# Side-chain chemistry at a nanobody interface with a DUF2845 protein

A site built from helices, short strands and glycine-containing loops presents a mixed chemical problem. Hydrophobic side chains lie among charged groups and polar backbone, so a binder has to cover the former without leaving the latter stripped of water and short of partners. Here the site belongs to a DUF2845 domain-containing protein from Hyphomicrobiales, and the binder is a nanobody.

Target sequence: MLLAISAAWLGFKALRNLSRKQALTRRREELIGKYGQEVAEEILAGKVWQGMSEPQLLDSWGSPVEVGREVIRNKVKETWKYGQTGKNRFLNRVYLENGIVIGWKN

Starting nanobody: EVQLQASGGGLVQPGGSLRLSCAASGIFVSLPFSSWYRQAPGKQREVVATILSDGRTYYQDSVEGRFTISRDMAKNTVYLQMNSLKPEDTAVYFCNAMLRGYGIRNYWGQGTQVTVSS

All structures and outcomes are computed rather than measured, and real binding may differ. Residues are numbered sequentially along each chain, not by an antibody scheme. Each step edits the reference, meaning the best design so far, and is compared with it.

## CDR3 and the target's helices

Asn96Val + Tyr102Lys, both in CDR3, ranks lower than the starting design. In the reference, the binder's Asn96 only grazes target Val65, while its Tyr102 lies against Ala23 and Leu24 on a target helix. The variant cannot be placed with confidence. Lysine may be a poor substitute for a ring on this nonpolar patch near target Arg27, but the two edits are not separated.

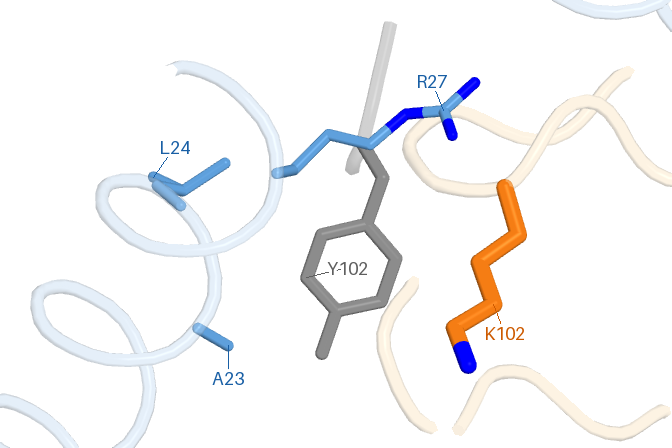
Tyr102Lys is overlaid on the reference pose near target Ala23, Leu24 and Arg27, with the old side chain gray, the new one orange and target residues blue. Each close-up shows one of several predicted models, with close polar atoms joined by dashes; the text counts only contacts that most of the models share.

Ile104Pro leaves predicted affinity about the same. The isoleucine in CDR3 brushes target Ala45, Ser60 and Trp61, whereas the proline, in a shifted pose, brushes Arg27, Leu58, Asp59 and Gly62. Binder Ile27 gains packing with target Ala23, and binder Phe33 with target Tyr82. The rearrangement brings no net advantage, and the edit is not kept.

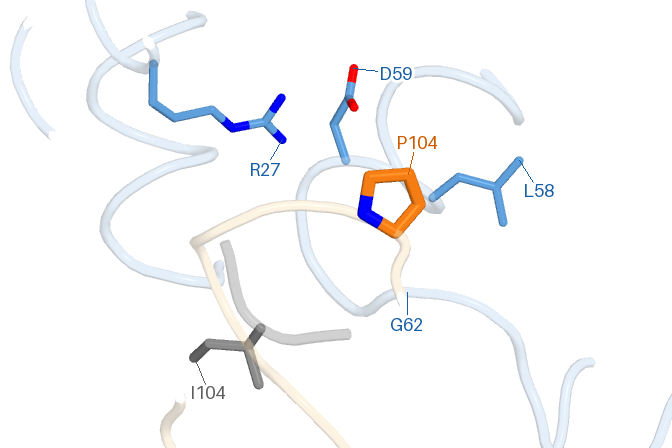
Ile104Pro is shown beside target Arg27, Leu58, Asp59 and Gly62, with the old binder superimposed on the new pose.

Met98Phe + Arg105Tyr ranks level with the reference. At binder position 98, phenylalanine retains methionine's contact with target Tyr82 and also reaches Trp61. Tyrosine at 105 removes a positive charge close to target Arg27, but exchanges packing against Gly62 for glancing contacts. Binder Ile27 again meets target Ala23. These changes may offset one another, and the starting design remains the reference.

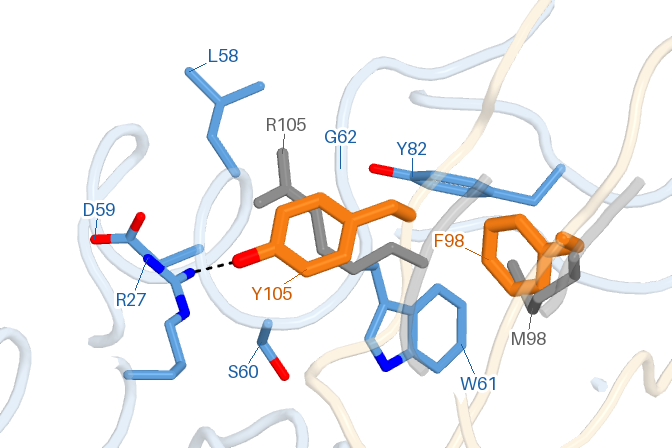
Met98Phe + Arg105Tyr appears with target residues including Arg27, Trp61, Gly62 and Tyr82.

## CDR1 and CDR2 at the target's Gln84 loop

Ser35Arg produces a large predicted loss. The small CDR1 serine sits at the edge of contact with target Gln84, which is also held by the binder's Tyr37, Val47 and Thr50. No reliable pose emerges with arginine. A likely explanation is that this enclosed spot has no room for a long, charged side chain.

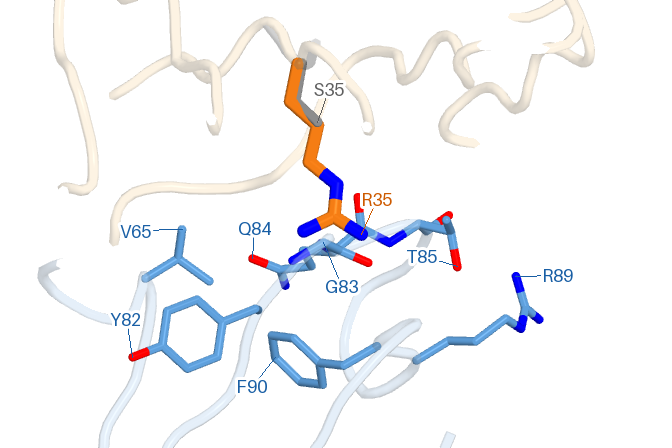
Ser35Arg is overlaid on the reference pose among target residues including Tyr82, Gly83, Gln84 and Thr85.

With Ser35Thr + Thr50Ile, predicted affinity falls sharply. Thr50 in CDR2 hydrogen-bonds to the backbone of target Gln84 and rests against Thr85. Isoleucine has no hydroxyl to offer, and threonine at binder position 35 adds a methyl group beside the same loop. Either could be responsible, and the variant's placement is too uncertain to decide between them.

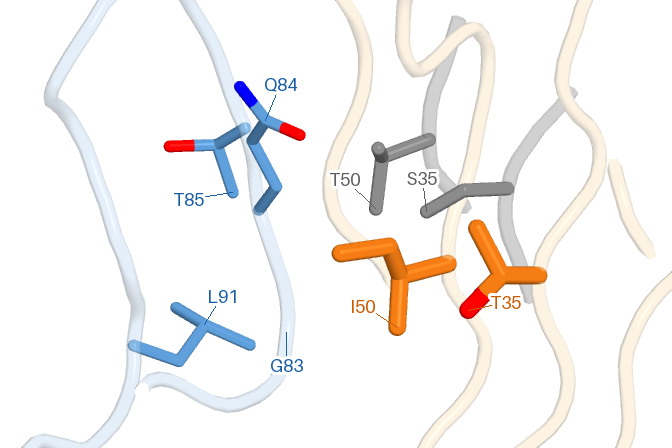
Ser35Thr + Thr50Ile is drawn with target Gly83, Gln84, Thr85 and Leu91.

Tyr58Ser is predicted to diminish binding. The CDR2 tyrosine covers target Thr85, and with serine the binder has no well-defined position. Because serine retains a hydroxyl but lacks the ring, the loss probably reflects the missing reach and packing surface.

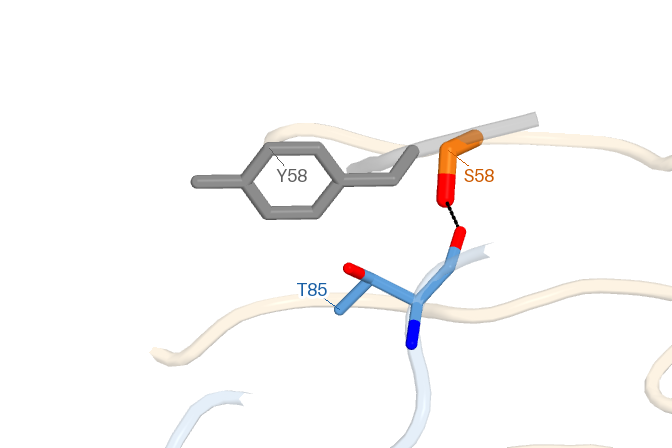
Tyr58Ser is shown next to target Thr85.

Phe33Tyr makes no appreciable difference to the ranking. The CDR1 phenylalanine contacts target Gly83 and Leu91. Tyrosine stays against Gly83 and hydrogen-bonds to its backbone, but no longer packs with Leu91. A polar contact appears to replace a hydrophobic one of similar value, and the reference is unchanged.

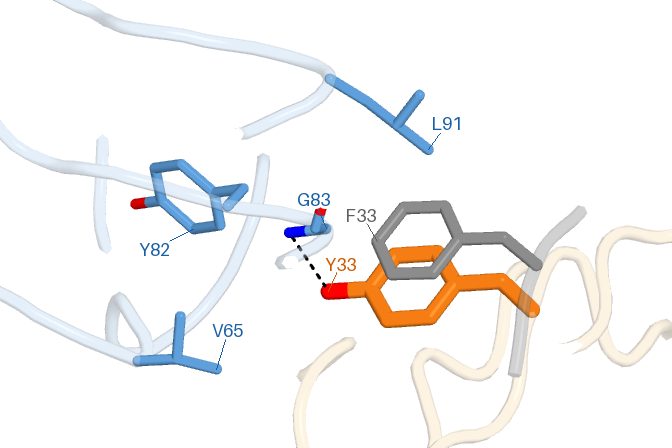
Phe33Tyr is seen with target Val65, Tyr82, Gly83 and Leu91.

## Around target Trp61 and the Arg20 to Arg27 helix

Met98Phe + Ile104Pro gives a predicted gain and becomes the reference. Binder Phe98 spans target Trp61 and Tyr82, where methionine reaches only Tyr82. Proline moves the light contacts of position 104 from target Ala45, Ser60 and Trp61 to Arg27, Leu58, Asp59 and Gly62. Proline alone is neutral, as is phenylalanine paired with Arg105Tyr, so the benefit seems to depend on the combination. A stiffer loop may help the new ring settle against its aromatic partners.

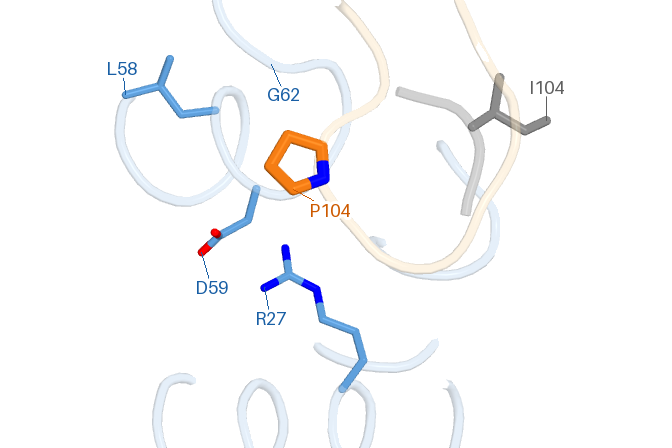
Ile104Pro is drawn near target Arg27, Leu58, Asp59 and Gly62, with the old binder fitted onto the new pose.

Ile27Asp + Ser35Tyr is predicted to destabilize the complex severely. In the reference, binder Ile27 leans on target Arg20 and binder Ser35 just reaches Gln84. Aspartate could in principle pair with the arginine, but there is no dependable pose to support that idea. Tyrosine at 35 may crowd the target loop, as suggested for arginine, although lost isoleucine packing could also contribute.

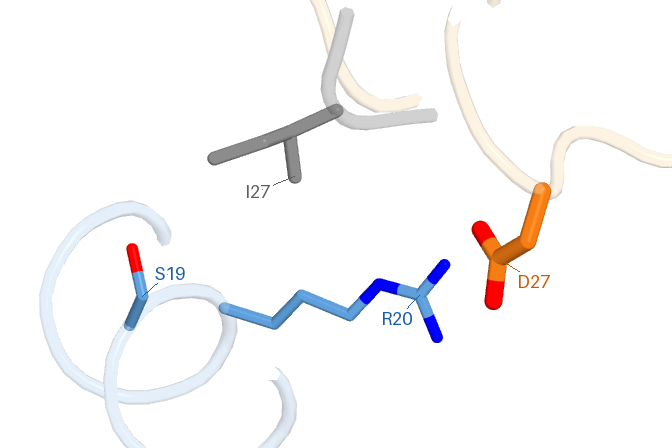
Ile27Asp is overlaid on the reference pose beside target Ser19 and Arg20.

Predicted affinity rises with Tyr102Pro + Gly103Tyr, and both edits are carried forward. Before this step, binder Tyr102 lies on target Arg20 and Leu24, and binder Gly103 hardly meets Arg27. Afterwards, Pro102 fits against target Ala23, Leu24 and Arg27 and uses its backbone to hydrogen-bond to Arg27. Tyr103 packs along that arginine and hydrogen-bonds to target Glu30. The pair plausibly covers the helix better while making CDR3 less flexible, though neither edit is tested alone.

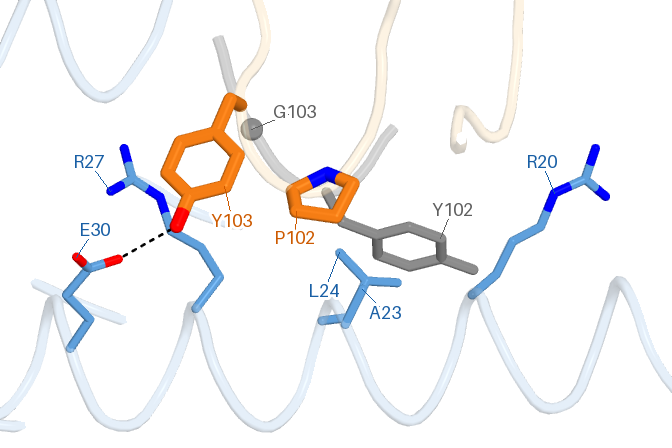
Tyr102Pro + Gly103Tyr is shown with target Arg20, Ala23, Leu24, Arg27 and Glu30.

## CDR2 beside target Thr85 and Leu91

Leu52Gly + Tyr58Leu ranks far lower than the new reference. The original CDR2 side chains pack against target Leu91 and Thr85, respectively, and the variant finds no convincing orientation. Glycine removes one hydrophobic side chain altogether, while leucine replaces a flat ring with a shorter, branched group. Two contacts are probably weakened at once.

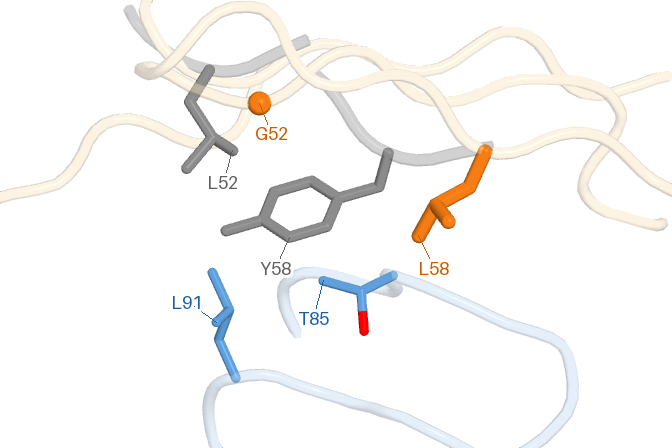
Leu52Gly + Tyr58Leu appears alongside target Thr85 and Leu91.

For Phe28Tyr + Tyr58Val, the result is a large predicted loss. The backbone of Phe28 in CDR1 hydrogen-bonds to target Arg20, whereas Tyr28 only skims that residue. Binder Val58 still packs against target Thr85, as the tyrosine does. The missing bond and the smaller side chain at 58 may both matter, but these modest changes do not fully explain the size of the loss.

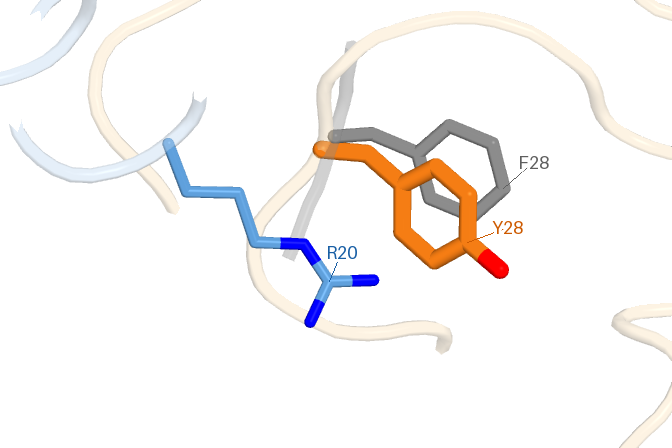
Phe28Tyr is drawn next to target Arg20.

Tyr58Trp is predicted to diminish binding greatly. Tyrosine's contact with target Thr85 gives way to a complex whose geometry is uncertain. Since both serine and tryptophan lose as single edits, neither a hydroxyl nor aromatic character seems sufficient here. The position appears to suit tyrosine's particular size and shape, which is also consistent with the paired leucine and valine edits.

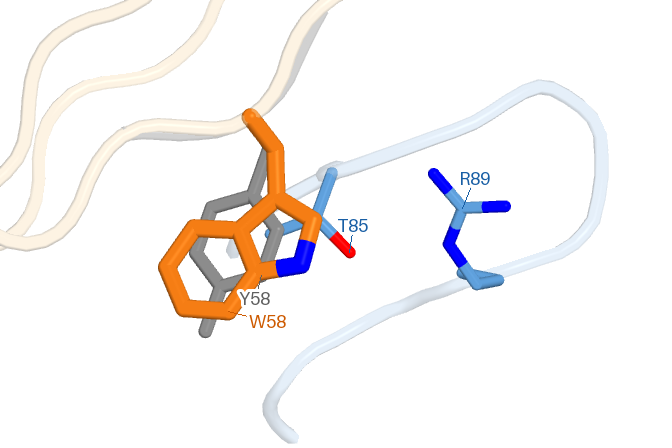
Tyr58Trp is overlaid on the reference pose near target Thr85 and Arg89.

## CDR3 along the target's Gly62 loop

Pro102Phe + Pro104Ile ranks lower. Phe102 retains packing with target Arg27, but lacks proline's backbone hydrogen bond to it and the contacts with Ala23 and Leu24. In this reference, binder Pro104 shares a main-chain hydrogen bond with target Gly62, while isoleucine merely brushes Ser63.

The pose also shifts. Binder Phe98 gains packing with target Tyr82, and binder Gly101 gains a main-chain bond to Ser60, but the binder's Ile27, Asn106 and Trp108 lose their respective interactions with target Arg20, Ser63 and Val65. One or both prolines may therefore hold CDR3 in a shape that serves the wider interface.

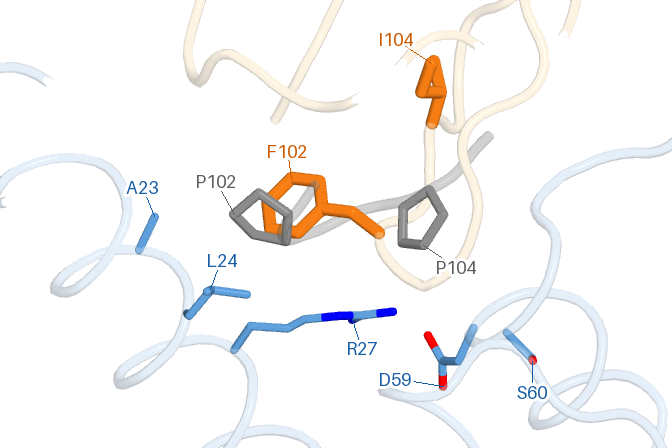
Pro102Phe + Pro104Ile is shown with target Ala23, Leu24, Arg27, Asp59 and Ser60.

Phe98Tyr + Asn106Arg is predicted to destabilize the complex strongly. Locally the contacts look richer. Tyr98 keeps the packing with target Trp61, bonds to its backbone and reaches Tyr82. Arg106 retains asparagine's hydrogen bond to the backbone of target Ser63, adds one to Pro64 and lies against Val65. Elsewhere, however, the binder's Tyr37, Pro102 and Trp108 lose packing with target Gln84, Arg27 and Val65, respectively. The new hydrogen bonds may not repay that disruption and the cost of taking polar groups out of water.

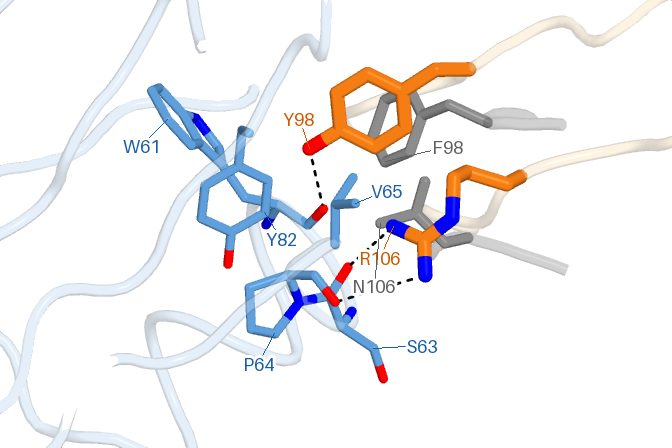
Phe98Tyr + Asn106Arg is seen with target Trp61, Ser63, Pro64, Val65 and Tyr82.

## CDR1 and CDR3 around the target's strands

Val29Asp + Phe33Trp yields a large predicted gain and becomes the reference. Trp33 preserves phenylalanine's contacts with target Gly83 and Leu91 and extends to Tyr82. Binder Val29 grazes target Arg20 and Leu24, whereas Asp29 has no consistent partner. In CDR3, Pro104 gains packing with target Asp59 and Arg105 bonds to the backbones of target Ile43 and Leu44, while Pro102 loses packing with Ala23 and Arg27. The broader indole ring is an attractive explanation, but a contribution from the aspartate cannot be excluded.

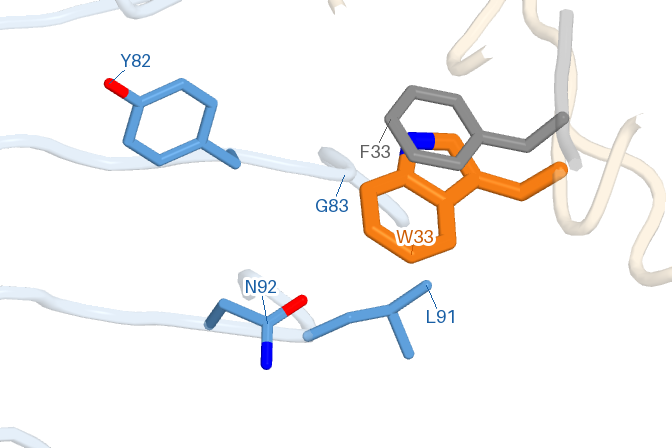
Phe33Trp is drawn with target Tyr82, Gly83, Leu91 and Asn92.

Predicted affinity falls with Ser34Ala + Asn106Leu. Neither residue at binder position 34 makes lasting contact with the target. Leu106 preserves the main-chain bond to target Trp61 and the packing with Tyr82, but exchanges asparagine's hydrogen bond to the Ser63 backbone for packing with Pro64 and Val65. Binder Trp108 loses its own contact with Val65, as it does in the Arg106 variant. Larger residues at 106 may compete with that tryptophan, although both observations come from paired edits.

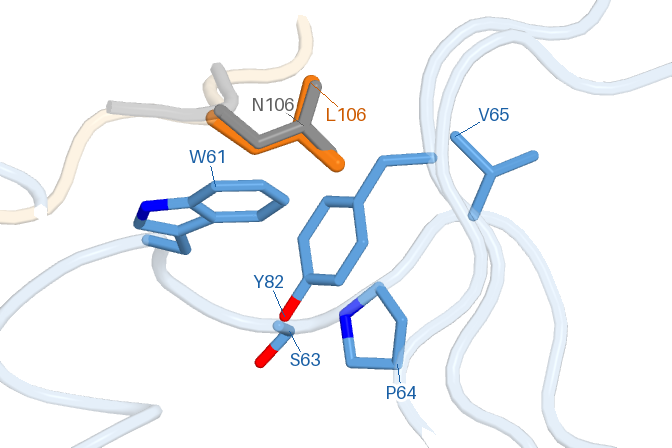
Asn106Leu appears among target Trp61, Ser63, Pro64, Val65 and Tyr82.

Pro32Leu is predicted to boost binding and is kept. Neither proline nor leucine at this CDR1 position touches the target steadily, and binder Arg105 loses hydrogen bonds to the backbones of target Ile43, Leu44 and Ser60. The contacts thus do not explain the gain. Releasing proline's backbone constraint might help the adjacent Trp33 sit comfortably, but this is conjecture.

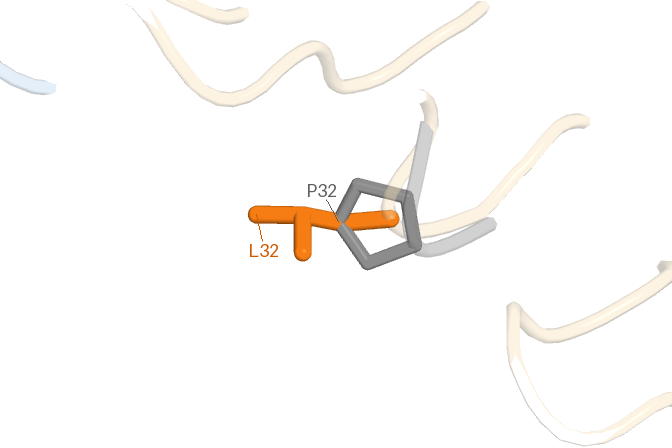
Pro32Leu is shown with no target residue close enough to be drawn.

## The assembled interface

The best design is Val29Asp + Pro32Leu + Phe33Trp + Met98Phe + Tyr102Pro + Gly103Tyr + Ile104Pro. It ranks far higher than the starting nanobody, and its interface is predicted with confidence.

Final nanobody: EVQLQASGGGLVQPGGSLRLSCAASGIFDSLLWSSWYRQAPGKQREVVATILSDGRTYYQDSVEGRFTISRDMAKNTVYLQMNSLKPEDTAVYFCNAFLRGPYPRNYWGQGTQVTVSS

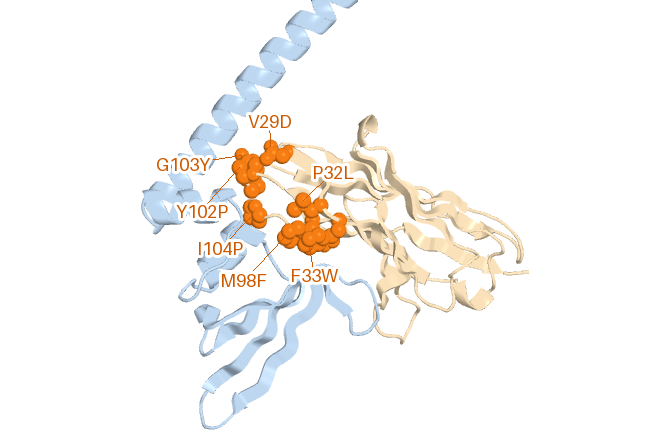
The whole final complex is shown with the target pale blue, the binder pale orange and the side chains that differ from the start as orange spheres.

## What the target asks of a binder

Around target Trp61, Tyr82 and Leu91, the predictions favor broad hydrophobic side chains. The binder supplies Trp33 and Phe98, each introduced as part of a pair, alongside its original Leu52. At the target's Gln84 loop they favor the starting arrangement: a small Ser35, hydrogen bonds from Tyr37 and Thr50, packing from Val47, and Tyr58 over target Thr85.

Along the helices, the favored CDR3 combines constrained residues with a ring, placing Pro102 on target Leu24, Tyr103 on Arg27 and Pro104 on Asp59. Ile27 in CDR1 adds packing with target Arg20. The binder's Arg105 and Asn106 pair their main chain with the target's at Ser60 and Trp61. A compact polar side chain at 106 bonds to the backbone of target Ser63 and leaves Val65 available to binder Trp108. Away from direct contact, leucine is preferred to proline at binder position 32.

The predictions disfavor bulk at binder position 35 and every tested replacement of Tyr58. On the weaker evidence of paired edits, they also argue against removing the Thr50 hydroxyl, the Leu52 side chain or both CDR3 prolines, and against enlarging Asn106. Extra hydrogen bonds bring no predicted advantage in the variants with tyrosine at 33 or 98, where established packing is lost in exchange.